Minibinder variants against Arabidopsis DIR1

The target was the putative lipid-transfer protein DIR1 from Arabidopsis thaliana.

Target sequence: AIDLCGMSQDELNECKPAVSKENPTSPSQPCCTALQHADFACLCGYKNSPWLGSFGVDPELASALPKQCGLANAPTC

Starting binder sequence: SSARNEALIILEFLIDNIRENGSNKRAAYKVAIKELRKIFKGDKEIIDAIDEFEKLVDKGASKEKLIEAAERILNLVMQ

Folding the sequences together gives this model.
Amino acid sequence: AIDLCGMSQDELNECKPAVSKENPTSPSQPCCTALQHADFACLCGYKNSPWLGSFGVDPELASALPKQCGLANAPTC
Amino acid sequence: SSARNEALIILEFLIDNIRENGSNKRAAYKVAIKELRKIFKGDKEIIDAIDEFEKLVDKGASKEKLIEAAERILNLVMQ
Repeated sequence: AIDLCGMSQDELNECKPAVSKENPTSPSQPCCTALQHADFACLCGYKNSPWLGSFGVDPELASALPKQCGLANAPTC
Repeated sequence: SSARNEALIILEFLIDNIRENGSNKRAAYKVAIKELRKIFKGDKEIIDAIDEFEKLVDKGASKEKLIEAAERILNLVMQ
């Protein structure tokens, strides 16, 4: 299984709809639970990745996701 | 390490996109190819697999062939 920044492949896929440029949704509870154990500094390193935008990920939504989940300790990228 | 993990995530997004869109997102696939070449510069086996995938992208190959080639890259990276 793929594991990035403390999140499994399934956990990353669970959050994907909440960071989509097209018709974004509120983050699911499983997404927010997964973010509790994520390495946010590691995730911030991908904010300006040129390939994320090409696959429809909105960097502003991705940066805001921990706050949408109510995680007070999330660093601002 | 983190470059390898980034490559694995790129490949996951790529394969998911191919499943949804087939050959209809060539520009996105070419961006992914460029990033993967940067990560694996100097690794001939992986670069050769990326080259084969790009050839299939350029000629508009079927969804099944694109996924097969992308999965070959993924398997090489995971070993």

All structures and changes in binding described here came from computation, and none was measured.

1. The first mutation was A32I, in binder helix 2, where Ala32 touched the target's Phe55. It was predicted to be harmless but no help, and the parent sequence was kept. Ile32 reached the target's Trp51 as well as Phe55, while binder Phe13 lost Trp51 and binder Leu14 lost Phe55. The larger side chain seemed to redistribute contact with these rings without adding much overall.

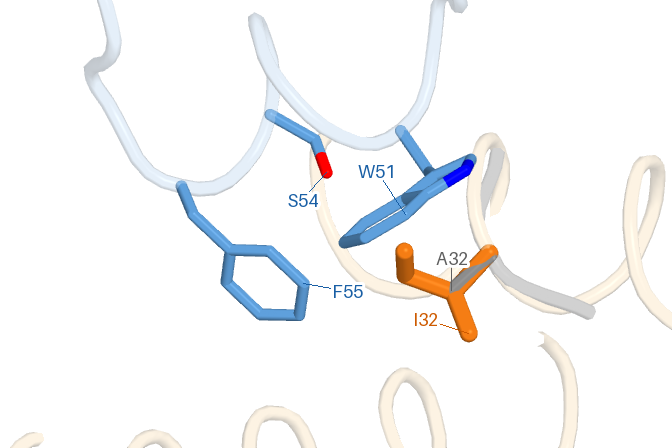
A32I beside target Trp51, Ser54 and Phe55, with the old side chain in gray, the new one in orange and target residues in blue. Throughout, dashed lines are the polar contacts of just the one model drawn; a bond that most other predictions lack is treated as absent in the text.

2. E6V and I10F were made together in helix 1. Glu6 had rested against the target's Tyr46 and Trp51 and hydrogen-bonded to the latter, which Ile10 also touched. The variant was predicted to bind worse and was dropped. It could not be placed reliably on the target. Valine cannot make the glutamate's hydrogen bond, and phenylalanine may have crowded Trp51, but the two effects were not separated.

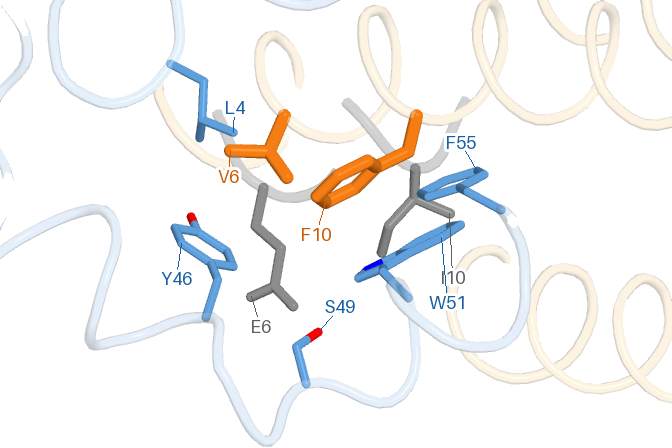
E6V and I10F, with target Tyr46, Trp51 and Phe55.

3. I9V shortened a helix 1 residue that lay among the target's Ile2, Leu4, Leu12 and Trp51. Predicted binding stayed about level, so the parent sequence stood. Val9 retained only Leu4 of those partners, while binder Phe13 gained the target's Lys16. That gain may have offset some of the loss, or the isoleucine's extra contacts may have been worth little.

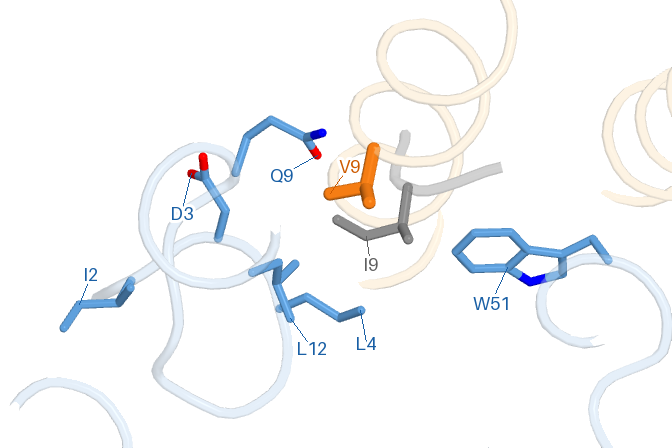
I9V among target Ile2, Leu4, Leu12 and Trp51.

4. L8W and I10Y put aromatic rings on helix 1, where Leu8 had touched the target's Ile2 and Ile10 its Trp51. The modelled interface deteriorated sharply, and neither mutation was kept. No dependable binding geometry emerged. Both variants with a ring at position 10 had now fared poorly, which suggested limited room there, although each carried a second mutation that could have been responsible.

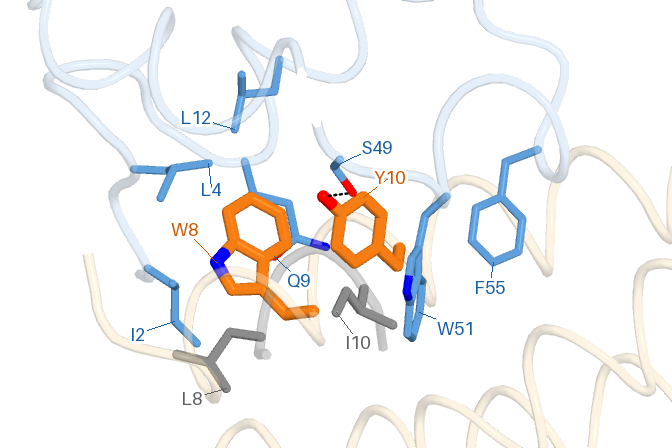
L8W and I10Y, with target Ile2, Leu4, Trp51 and Phe55.

5. I10V trimmed the binder side chain that leaned on the target's Trp51. The mutation was predicted to be neutral and was not adopted. Val10 still touched Trp51, and binder Glu6 gained hydrogen bonds to the target's Tyr46 and Ser49, while binder Asn5 lost its bond to the backbone of target Asp3. A small branched side chain appeared sufficient at position 10.

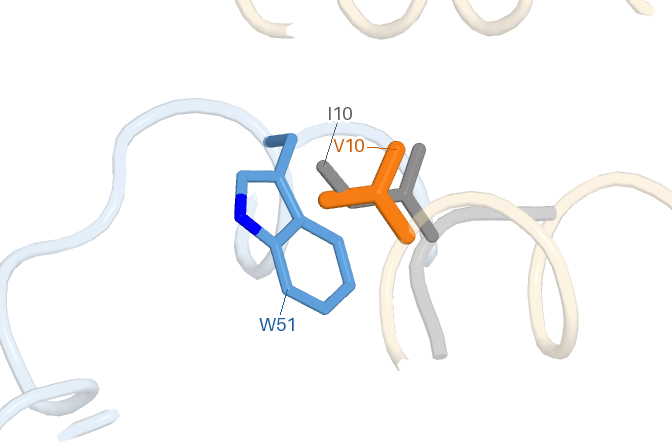
I10V next to target Trp51.

6. This variant combined I9L in helix 1 with A28I in helix 2. Ile9 had contacted the target's Ile2, Leu4, Leu12 and Trp51, and Ala28 its Ser54 and Phe55. It was predicted to bind better and became the parent sequence. Leu9 lay against target Leu4, Tyr46 and Trp51, and Ile28 against Phe55. The target's Lys16 also gained a salt bridge with binder Glu12 and a contact with binder Phe13. Fuller hydrophobic cover of Phe55 or a better fit at position 9 could have helped, but neither mutation was tested alone.

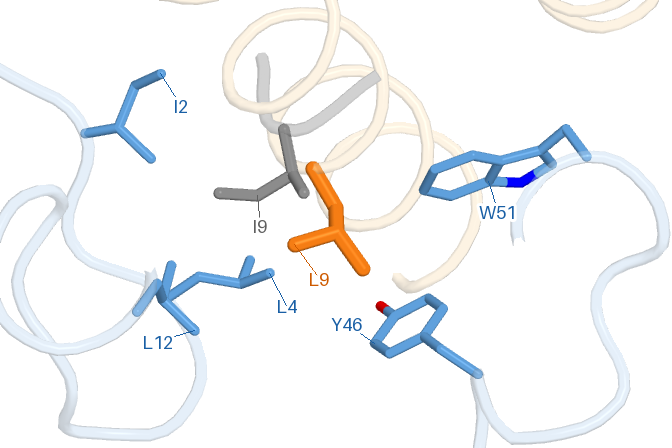
I9L among target Leu4, Leu12, Tyr46 and Trp51.

7. N17P replaced a helix 1 asparagine that touched the target's Phe55. It was predicted to be very harmful and was discarded. The binder's position on the target became uncertain. Proline lacks the backbone hydrogen that helical hydrogen bonding requires, so it probably distorted this part of the helix.

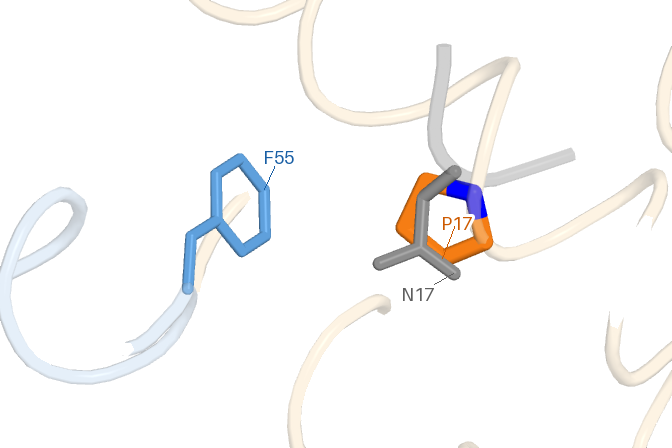
N17P next to target Phe55.

8. I28A and A32L moved bulk along helix 2, between two positions that both touched the target's Phe55. Predicted binding was far worse, and the parent sequence kept Ile28 and Ala32. The modelled complex was too uncertain for its contacts to be read. Ala28 had been tolerated in the starting design, which cast some suspicion on Leu32. Since isoleucine had fitted at position 32, however, side-chain shape or the changed surroundings were likelier causes than size alone.

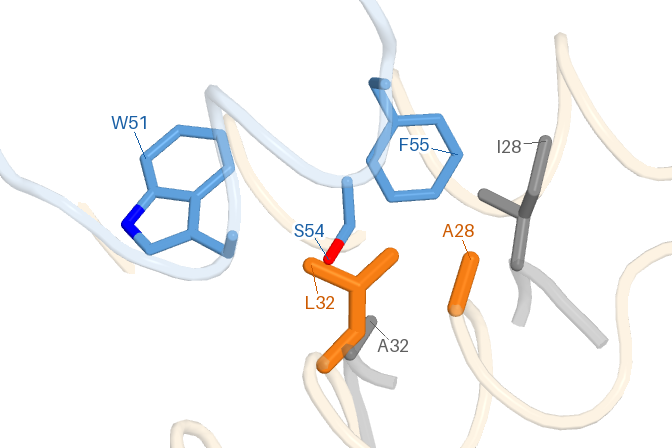
I28A and A32L, with target Trp51, Ser54 and Phe55.

9. E12N put a shorter, neutral side chain on helix 1. Glu12 had touched the target's Ile2 and Gln9, hydrogen-bonded to its Asn13 and formed a salt bridge with its Lys16. The modelled interface improved, and the mutation was carried forward. Asn12 hydrogen-bonded to Asn13, Lys16 and the backbone of Gln9, and touched target Ile2 and Leu12. Binder Leu9 also reached Leu12, and binder Asp16 met Asn13. An amide both donates and accepts hydrogen bonds, which likely suited this polar patch, and its shorter reach may have let the helix sit closer.

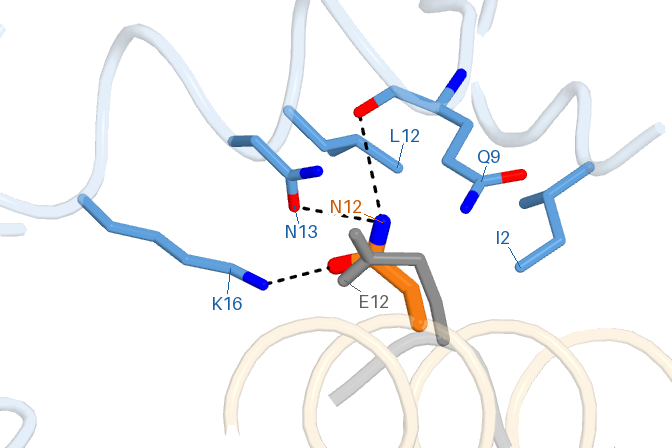
E12N with target Gln9, Leu12, Asn13 and Lys16.

10. E6I, F13W and N17W all fell in helix 1. On the target, Glu6 had contacted Tyr46 and hydrogen-bonded to Trp51, Phe13 had sat among Lys16, Trp51, Leu52, Phe55 and Val57, and Asn17 had touched Phe55. The variant was predicted to bind much worse and was set aside. The binder shifted, and its Asn5 and Leu9 lost target Leu4. Ile6 touched Leu4, Tyr46 and Trp51 but made no hydrogen bond. Trp13 kept the old partners and added a bond to target Asn13, while Trp17 still met only Phe55. The missing Glu6 bond or the bulk at position 17 may have been the cost.

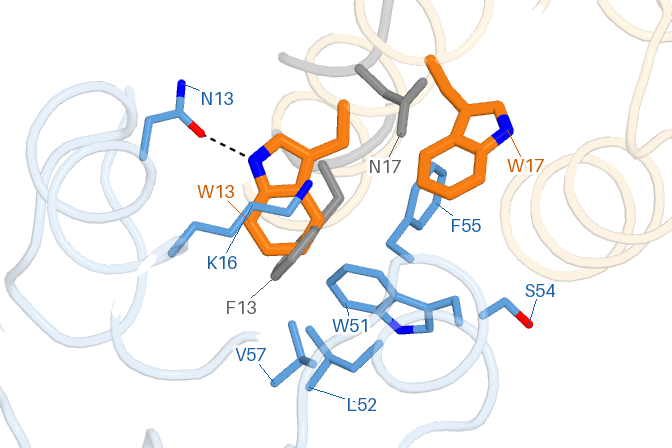
F13W and N17W, with target Asn13, Lys16, Trp51 and Phe55.

11. L14S changed a helix 1 leucine that only grazed the target's Phe55. The modelled interface deteriorated greatly, so Leu14 stayed. Ser14 was just as marginal a contact, but binder Leu9 and Asn12 both lost target Leu12, and Asn12 lost its bond to the backbone of target Gln9. The direct contacts of position 14 did not explain the result. Leucine may have supported the binder's own core, holding helix 1 in place.

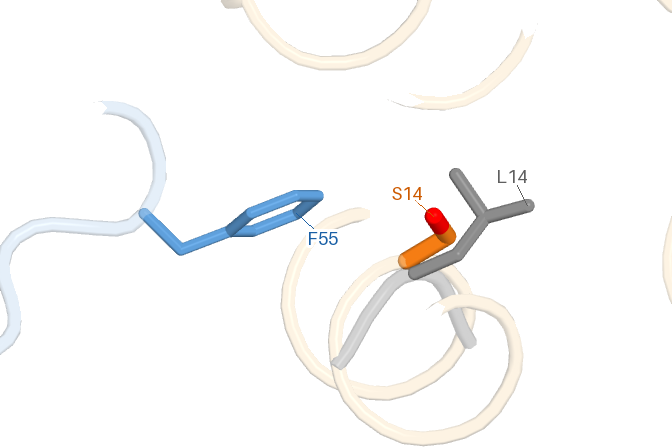
L14S near target Phe55.

12. E6M, N12D and D16H altered three polar residues of helix 1. Glu6 had hydrogen-bonded to the target's Trp51 and Asn12 to its Gln9, Asn13 and Lys16, while Asp16 had formed a salt bridge with Lys16. Together they were predicted to be strongly harmful, and none was retained. Met6 lay against target Tyr46, Ser49 and Trp51 without a hydrogen bond. Asp12 took up a salt bridge to Lys16 but lost the bonds to Gln9 and Asn13, and His16 merely touched Lys16. The thinner hydrogen-bond network was a plausible cause.

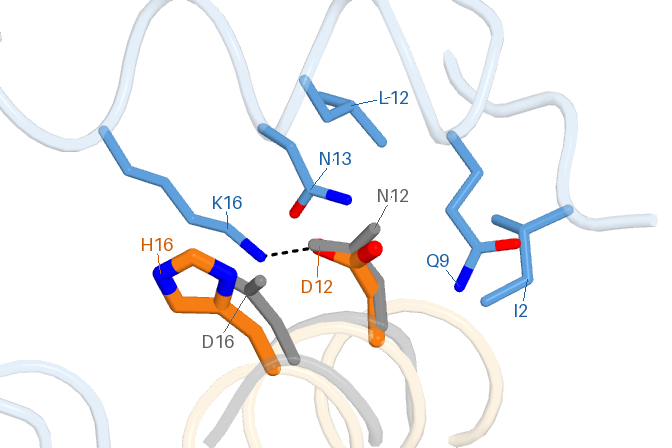
N12D and D16H, with target Gln9, Asn13 and Lys16.

13. F13W, V31W and A32I enlarged side chains on both helices. Phe13 had contacted the target's Lys16, Trp51, Leu52, Phe55 and Val57, Val31 its Trp51 and Ser54, and Ala32 its Phe55. Far worse binding was predicted, leaving the parent sequence unchanged. No trustworthy arrangement of the two chains was found. A32I alone had been harmless in the starting design, so Trp31 or the combined bulk around target Trp51 and Phe55 may have prevented a fit.

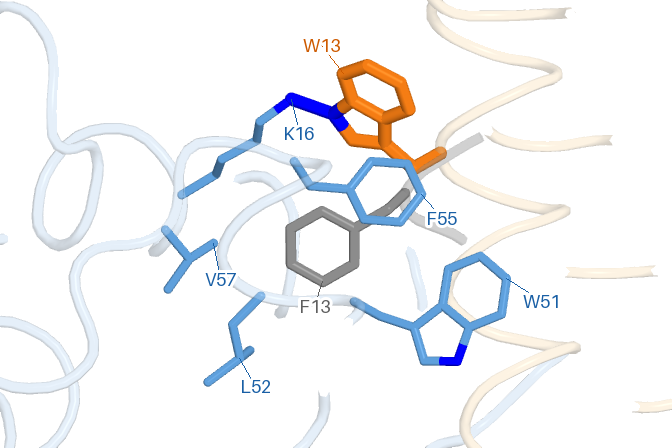
F13W among target Lys16, Trp51, Leu52, Phe55 and Val57.

14. N5V, L9F and L11R were combined in helix 1. Asn5 had touched the target's Leu4, Leu9 had nestled among its Leu4, Leu12, Tyr46 and Trp51, and Leu11 had only brushed its Ile2. The variant was predicted to bind far worse and was rejected. Its placement was too doubtful to assign contacts. Phenylalanine may have overfilled a site that accepted valine, isoleucine and leucine, though the other mutations could also have contributed.

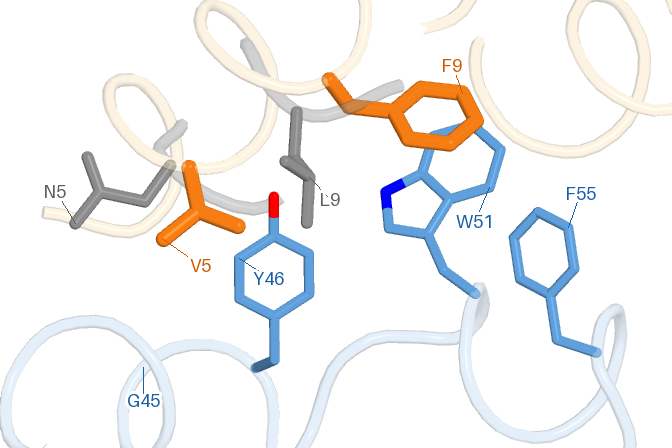
L9F and N5V with target Tyr46, Trp51 and Phe55, the old binder superimposed on the new pose.

15. S2Y and N5M lay near the start of helix 1, where the backbone of Ser2 hydrogen-bonded to the target's Tyr46 and Asn5 touched its Leu4. The modelled interface deteriorated markedly, and both were dropped. Tyr2 kept the backbone bond, rested against target Gly45 and Tyr46 and bonded to the Gly45 backbone, while Met5 still touched Leu4. Binder Leu9 lost target Leu12, and binder Met78 lost target Ala1. These mixed changes did not readily account for so large a decline.

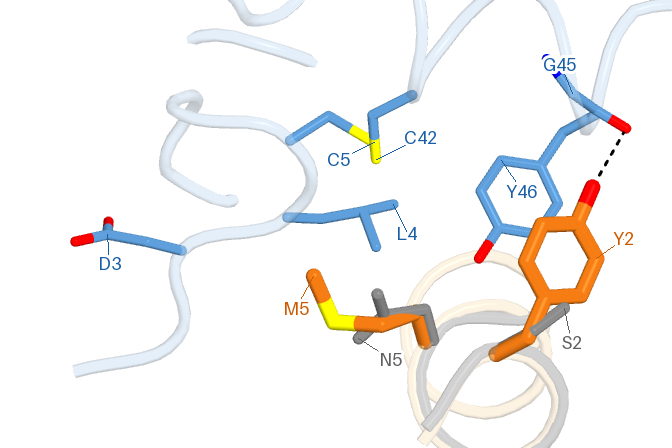
S2Y and N5M, with target Asp3, Leu4, Gly45 and Tyr46.

16. L9V and F13W in helix 1 were joined by K55R in helix 3. Leu9 had touched the target's Leu4, Leu12, Tyr46 and Trp51, and Phe13 its Lys16, Trp51, Leu52, Phe55 and Val57, while Lys55 had no consistent partner on the target. The combination was predicted to be helpful and was adopted. The binder shifted, with Val9 against target Leu4, Leu12 and Trp51. Trp13 contacted target Leu12, Lys16, Trp51, Leu52 and Phe55 and hydrogen-bonded to Asn13, while Arg55 made no lasting contact. Binder Asn5 and Glu6 gained hydrogen bonds to the target's Asp3 backbone and Tyr46, respectively. Valine may have made room for tryptophan one helical turn away. That would fit the two poor Trp13 variants, which both retained Leu9, although they carried other mutations too.

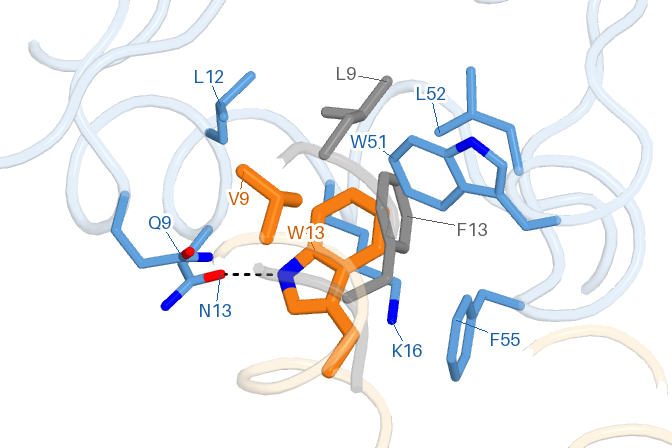
L9V and F13W, with target Leu12, Asn13, Lys16, Trp51 and Phe55.

Variant 16 was the best design overall and was predicted to bind far better than the start, with a confidently modelled interface. Its net mutations were I9V, E12N, F13W, A28I and K55R.

Final binder sequence: SSARNEALVILNWLIDNIRENGSNKRAIYKVAIKELRKIFKGDKEIIDAIDEFERLVDKGASKEKLIEAAERILNLVMQ

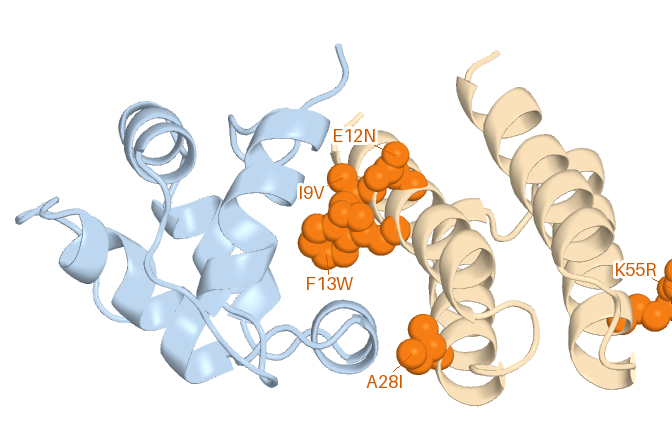
The whole final complex, with the target in pale blue, the binder in pale orange and side chains that differ from the start as orange spheres.

The predictions favored a binder that covered the target's Trp51 and Phe55 and reached across to its Leu4 and Leu12. On helix 1, this meant an aromatic residue at position 13 and modest aliphatic side chains at 9 and 10, with Trp13 and Val9 paired in the best design. On helix 2, Ile28 covered target Phe55, while Val31 and Glu35 flanked target Trp51. Hydrogen-bonding side chains were favored around this hydrophobic center: binder Glu6 toward target Tyr46 and Trp51, and a short neutral amide at position 12 toward target Gln9. E12N was the only gain traced to a single mutation.

The predictions disfavored proline at binder position 17 and serine in place of Leu14, even though that leucine hardly met the target. With less certainty, because the mutations came in groups, they also argued against hydrophobic replacements for Glu6, aromatic rings at positions 8, 9 and 10, and enlarging several side chains at once around the target's Trp51 and Phe55.